# Shaping a nanobody interface against 2,3-dehydroadipyl-CoA hydratase

The target is 2,3-dehydroadipyl-CoA hydratase from Actinomycetota, or possibly one domain of it: MALTGGDVVLDRGHDGRVAYLTLSHGKYTVVTMEMRRLVAERFAEIDKDPQVKVVVVRSDGQHFTSGGDIAGFMEVDPIDLTDLGHDVTAPARSTKPVIAAIDGYCFGVGLEMVLSCDIRLGTGRTQLALPEMNLGMIPGSGGTQRLARLIGLSRAKFHIMTATRIQARQALDWGILSGELHDDRDALYAAVDELALKMAGFSPAALRTAKEVLDRGVDGPLYTGIELERKAYSMLRATEDFAEGVKAFGEKRAAEFTGR

The starting binder is a nanobody of 122 residues: EVQLVESGGGLVQPGGSLRLSCAASGFDFRLYYLSWVRQAPGKGLEWVADILALADSTYYVDSVKGRFTISRDNAKKSLYLQMNSLRAEDTAVYYCARASESRDKDWEFDHRGQGTLVTVSS

Folding the sequences together gives this model.
């Protein structure tokens, strides 16, 4: 019988500039089918809010997540199941930069969700896995593709096809996690907030454009991606934010970006 | 029929170690979340540790972190609790438990064994 319950809680901090998306489902933080749908709903709301500059994804469980609801696979039509896999990776399609704050276990669909984020920070407790092979299944929410692109095909095949964990040090060394391994959740959250506030001070237009060019450009041939970059670069040159950035630099003051 | 049979309890001095075992039958052992819970004399049940399905992620109550280790052997259909650095407050009947299939919250179980007594005393 599929699990019900759990929530994806949206809070705002720092005068509305940072949105916090908290996975909330007790100590295990099993990601239910409803929670996957809620991720998409929360990002649709976030994307419409011009005050929100950066999104932080986190968890209130003992770890980040133990993974998805196994019984729920059989209670959802195959087409609906794949739609939920699309929904849970809404961070990749958001107009906002998204930082995942990962303390402890991050398994299965939860790893796929954070792989769809732009930046991942973690603790020494962080452990990552895509264990679906234990069920005769593959990662169905983009994990095969996003993991392979981050760490290379050989390493991705090893961990997906053996269902083995990636420990925090290795995740940092391979570039899944960025920066440093934090000592505990409080240190992690402080570092995430510092980074989020730094990013919230940048032009929203420039950050959105960088995300789109990086994500879209890397999916295609090199030359096509470079042409996308050149057109995006030219468009940013014409923005009010770029003009303000240059002016503020010359006046030795902080720029005041509006996203225009 | 679901059966869970605990063993390995006994009398031990403070600072000592014990390893509890739970033999399971009547269900697909590898697909269930499994737990150790305990009941001290005159007290209610207290959750001690879990091991979850598939990735074998482990969770512990704060009072036993670093001292107790839950593990399982799917081939032998056996659950274990290695208890080190035992203290008088660890004295309890220890039960092996299987999580409820309808569980929406952290702690619901539908089967447990008869228990095994652990006594930590000088």

All structures and outcomes here are computed predictions, and none has been measured in an experiment. Residues are numbered sequentially along each chain, without an antibody numbering scheme.

At the start, the binder meets the target mainly through its second binding loop, CDR2. The site includes the target's neighbours Lys27 and Tyr28, the polar Gln62 and His63, the aromatic rings of Tyr105 and Phe107, and the nonpolar Ile70, Pro131 and Leu135. Each round makes a mutation in the baseline, the best design so far, and is judged against it.

## CDR2 and CDR3 around the target's Lys27, Tyr28 and Arg165

What happens on changing the binder's aspartate 50 to arginine? In CDR2, Asp50 forms a salt bridge with the target's Lys27, and it both rests against and hydrogen-bonds to Tyr28.

The variant ranks far lower, and the starting design remains the baseline. No reliable bound arrangement is predicted, so there are no new contacts to inspect. A long, positive side chain probably repels Lys27 and crowds Tyr28.

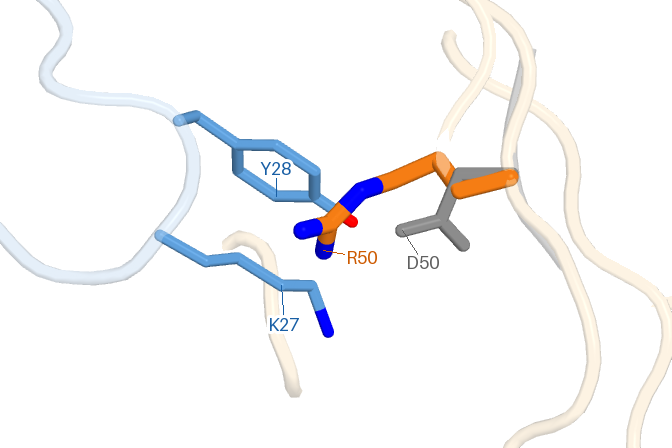
Aspartate 50 to arginine, overlaid on the earlier design's pose near Lys27 and Tyr28, with the old side chain gray, the new one orange and target residues blue. These views use one predicted model apiece and draw its polar contacts as dashes; the discussion ignores those that don't recur across predictions.

Does it matter if we change aspartate 56 to asparagine, further along CDR2? Asp56 meets the target's Arg165 through a backbone hydrogen bond.

The ranking hardly moves, and the mutation is not kept. Asn56 makes the same bond, which plausibly has little need of a charged side chain. Elsewhere, the binder's Leu54 gains contact with the target's Asn134, and its Lys65 no longer sits near the like charge of the target's Arg125, without clear benefit.

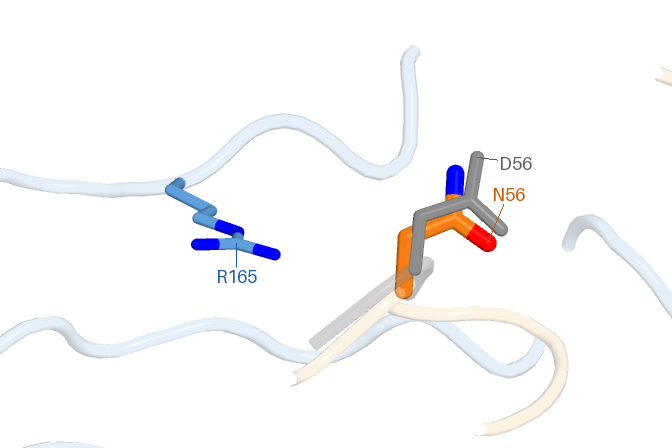
Aspartate 56 to asparagine, beside the target's Arg165.

In CDR3, Trp107 lies against the target's Lys27. How does the design respond to changing tryptophan 107 to leucine?

The modelled interface improves, and Leu107 enters the baseline. It rests on the target's Tyr28, while the binder's Asp106 gains a salt bridge to Lys27. The binder's Arg103 adds a salt bridge to the target's Glu75 and a backbone hydrogen bond with His25, although binder Tyr59 loses its contact with target Tyr105. The smaller side chain may let CDR3 settle where its charges find partners.

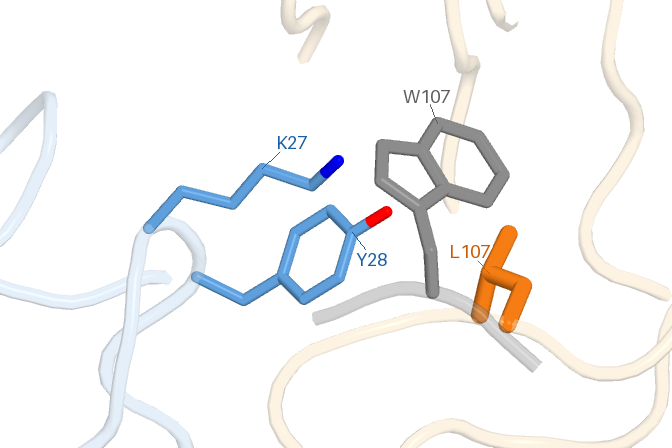
Tryptophan 107 to leucine, with the target's Lys27 and Tyr28.

## Aromatic and aliphatic side chains of CDR2

The binder's Tyr59 touches the target's Lys27, Tyr28, Gln62 and His63. What follows from changing tyrosine 59 to alanine?

This round ranks far below the baseline and is set aside, with no convincing placement of the binder. Alanine's methyl group presumably cannot span the surface that the ring covers.

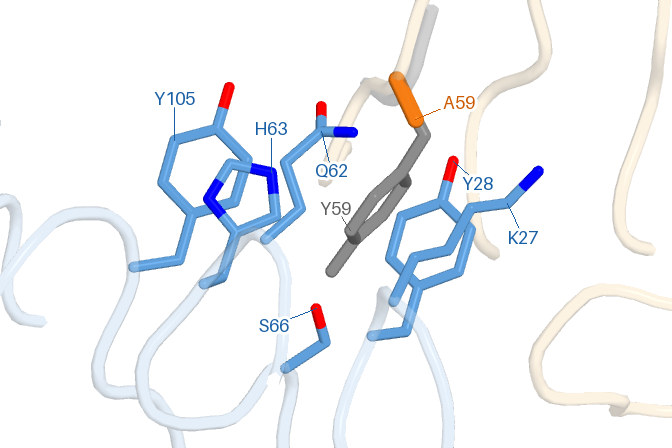
Tyrosine 59 to alanine, among target residues including Lys27, Tyr28, Gln62 and His63.

What about leucine 54 to phenylalanine? The binder's Leu54 nestles against the target's Ile70, Asn134 and Leu135, with a backbone hydrogen bond to Asn134.

The modelled interface deteriorates, so leucine stays. Phe54 keeps the same partners, and the local contacts do not explain the drop. Further away, the binder's Tyr59 gains a hydrogen bond to the backbone of target Tyr28, but its Arg103 loses the salt bridge to Glu75. The bulkier ring may shift how the binder sits.

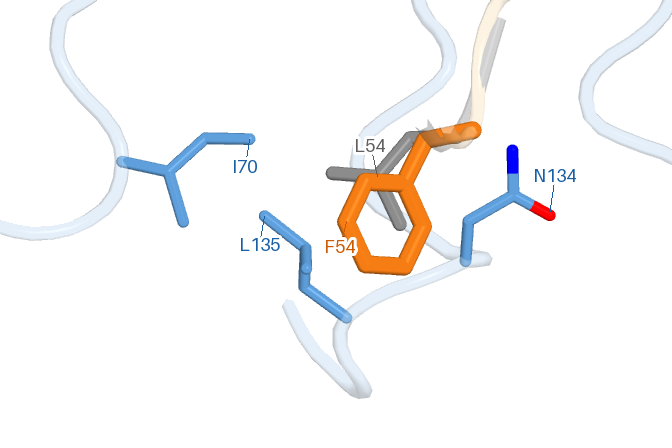
Leucine 54 to phenylalanine, with the target's Ile70, Asn134 and Leu135.

Back at the binder ring that touches the target's Lys27, Tyr28, Gln62 and His63, what does changing tyrosine 59 to lysine do?

It ranks far lower, leaving the baseline as it is, and the prediction settles on no dependable complex. Lysine has length but no flat face, and it would bring a positive charge near Lys27. Taken with the alanine result, this suggests that the patch favors a broad aromatic side chain.

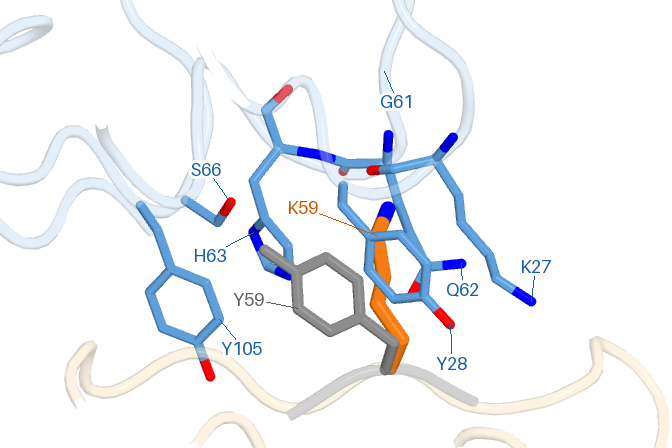
Tyrosine 59 to lysine, overlaid on the earlier design's pose near the target's Lys27, Tyr28, Gln62 and His63.

## The middle of CDR3

The binder's Glu101 only grazes the target's Ala71. What comes of changing glutamate 101 to leucine?

The two designs rank about level, and Glu101 is retained. Leu101 finds the target's Leu3, Tyr28 and Val30. However, the binder's Arg103 loses its links to His25 and Glu75, and its Asp106 loses the salt bridge to Lys27. The new nonpolar packing and the lost polar contacts appear to cancel.

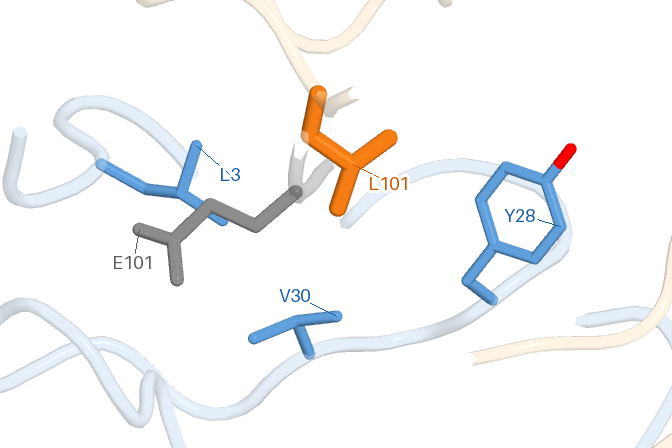
Glutamate 101 to leucine, with the old binder overlaid on the new pose beside the target's Leu3, Tyr28 and Val30.

How does the design fare on changing aspartate 104 to glycine? The binder's Asp104 makes only glancing contact with the target's His25 and Tyr28.

The modelled interface improves greatly, and Gly104 joins Leu107 in the baseline. The contacts offer no clear explanation, since glycine merely brushes His25, Tyr28 and Val30. The binder even gives up the salt bridge from Asp50 to Lys27, along with the packing of Leu54 against Ile70 and Ala55 against Pro131. Perhaps glycine allows a more comfortable turn in the loop, or removes a charge that lacks a partner.

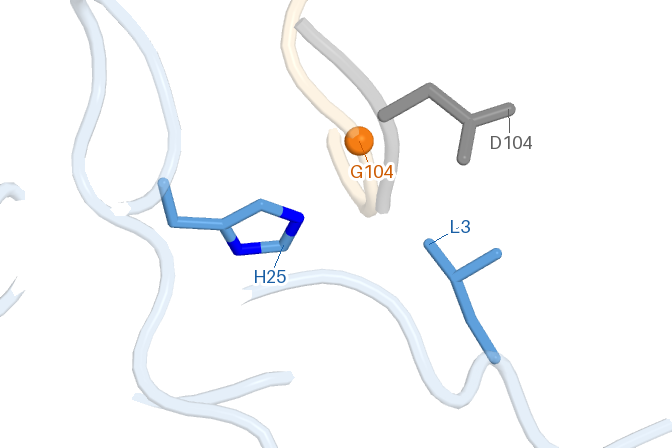
Aspartate 104 to glycine, near the target's Leu3 and His25.

In this baseline, the binder's Arg103 lies against the target's Asp69 and Ala71 and forms salt bridges with Asp69 and Glu75. What is the effect of changing arginine 103 to lysine?

Lysine ranks lower and is not adopted. Although it keeps the positive charge, it holds no lasting contact with the target. Arginine's longer reach and broad guanidinium group probably suit these acidic residues better than lysine's compact amino group does.

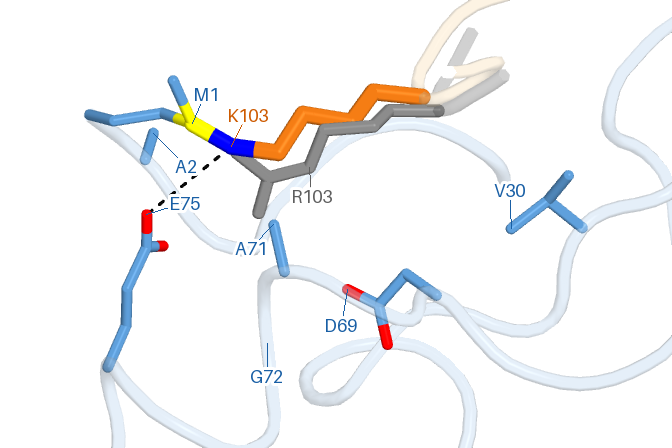
Arginine 103 to lysine, with target residues including Asp69, Ala71, Gly72 and Glu75.

The binder's Glu101 still just skims the target's Ala71. Where does changing glutamate 101 to proline leave the design?

It ranks far lower, so the baseline stands. Pro101 has no stable target partner, though the binder's Leu54 and Ala55 regain contact with Ile70 and Pro131, respectively. Because leucine is tolerated here, loss of charge is an unlikely explanation on its own. Proline's ring restricts the backbone and may distort CDR3.

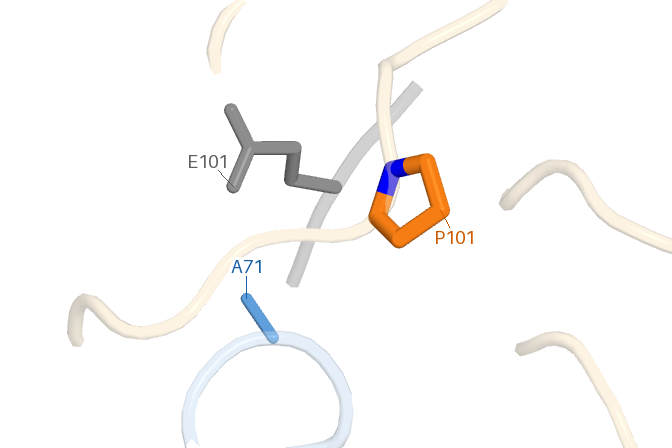
Glutamate 101 to proline, beside the target's Ala71.

## CDR2 and CDR1 around the target's Asn134, Phe107 and Ile70

The binder's Leu54 now leans on the target's Asn134 and Leu135. What if we change leucine 54 to threonine?

The modelled interface deteriorates sharply, and the mutation is dropped. Thr54 touches Ile70 and makes a backbone hydrogen bond with Asn134, but leucine's packing is gone. The binder's Arg103 gains a backbone hydrogen bond with His25, while its Glu101 comes near the like charge of the target's Asp69. Threonine is probably too short and polar to fill leucine's place.

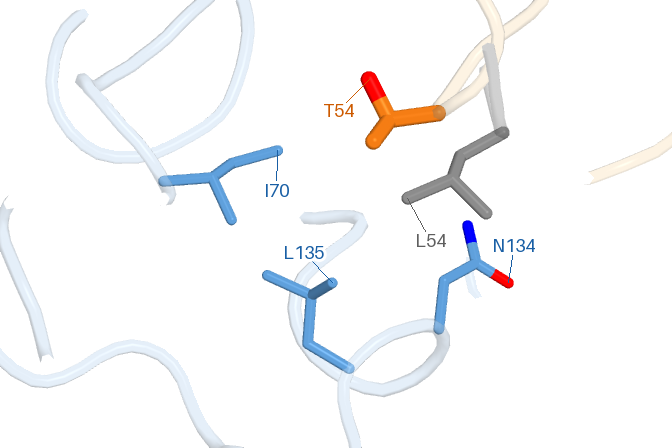
Leucine 54 to threonine, with the target's Ile70, Asn134 and Leu135.

And what of leucine 54 to asparagine, at the same contact with the target's Asn134 and Leu135?

This variant also ranks far lower, and Leu54 stays. Asn54 is left with a faint touch on the target's Ile70. Asparagine is close to leucine in size, so polarity is the likely problem, while the phenylalanine result suggests that size or shape matters too.

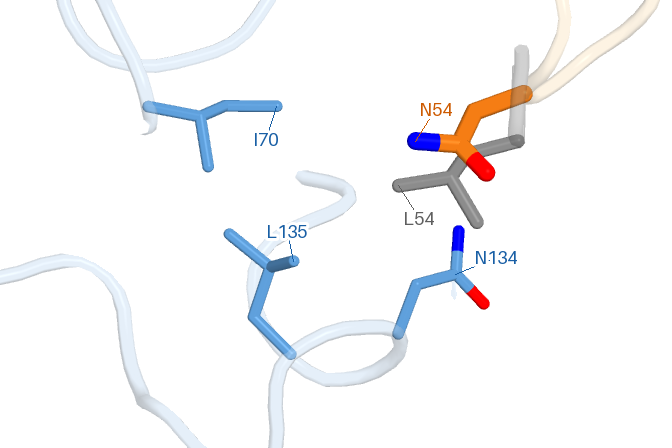
Leucine 54 to asparagine, beside the target's Ile70, Asn134 and Leu135.

Next door, the binder's Ala55 touches the target's Phe107 and makes a backbone hydrogen bond with Arg165. How does changing alanine 55 to methionine turn out?

The design ranks higher, and Met55 is carried into the baseline. It preserves alanine's contacts and also reaches the target's Pro131. A flexible, nonpolar side chain likely covers this hydrophobic surface more fully than a methyl group can.

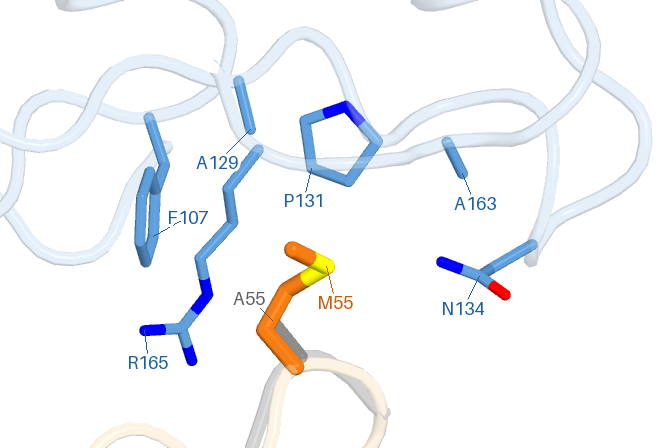
Alanine 55 to methionine, among target residues including Phe107, Pro131 and Arg165.

Over in CDR1, Tyr33 has only a light contact with the target's Ile70. What happens on changing tyrosine 33 to arginine?

The modelled interface deteriorates greatly, so the baseline keeps tyrosine. Arg33 hydrogen-bonds to the target's Tyr28, and the salt bridge from binder Asp50 to Lys27 returns. Yet the binder's Arg103 loses its packing against Asp69 and Ala71 and its salt bridge to Glu75. The new arginine may unsettle CDR3, or the tyrosine may be helping to support that loop.

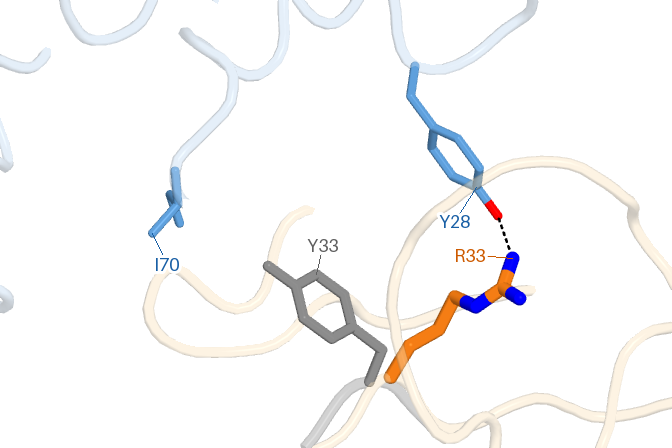
Tyrosine 33 to arginine, with the target's Tyr28 and Ile70.

## The interface as a whole

The best design combines tryptophan 107 to leucine, aspartate 104 to glycine and alanine 55 to methionine. It ranks far higher than the start, and its interface is predicted with confidence.

Its sequence is: EVQLVESGGGLVQPGGSLRLSCAASGFDFRLYYLSWVRQAPGKGLEWVADILALMDSTYYVDSVKGRFTISRDNAKKSLYLQMNSLRAEDTAVYYCARASESRGKDLEFDHRGQGTLVTVSS

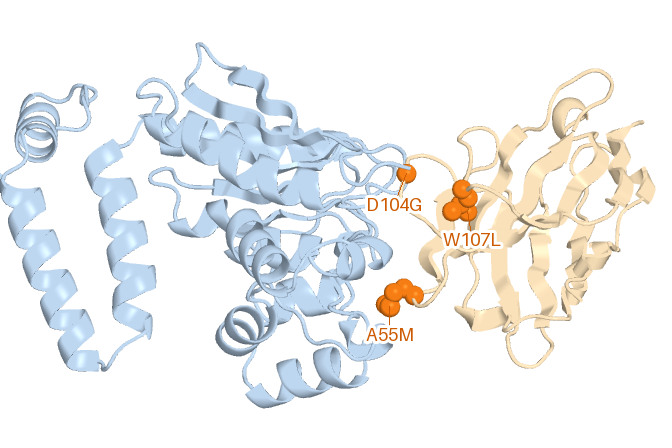
The whole final complex, with the target pale blue, the binder pale orange and the side chains that differ from the start as orange spheres.

The predictions favor a binder that surrounds the target's Lys27 and Tyr28, using an aromatic Tyr59, acidic Asp50 and Asp106, and leucine in preference to tryptophan at 107. The binder's Trp47 and Leu52 also touch this patch, and its Ser57 and Thr58 meet the target's Tyr105, though these positions go untested. Toward the target's Asn134, Phe107 and Pro131, nonpolar side chains of suitable size do best: leucine at 54 and methionine at 55. In CDR3, the preference is for arginine at 103, facing the target's Asp69 and Glu75, with glycine beside it at 104.

The same predictions argue against arginine at binder positions 33 or 50, alanine or lysine at 59, polar or bulky residues at 54, proline at 101 and lysine at 103. They also favor judging each mutation across the whole interface, because a contact gained in one loop can come with losses in another.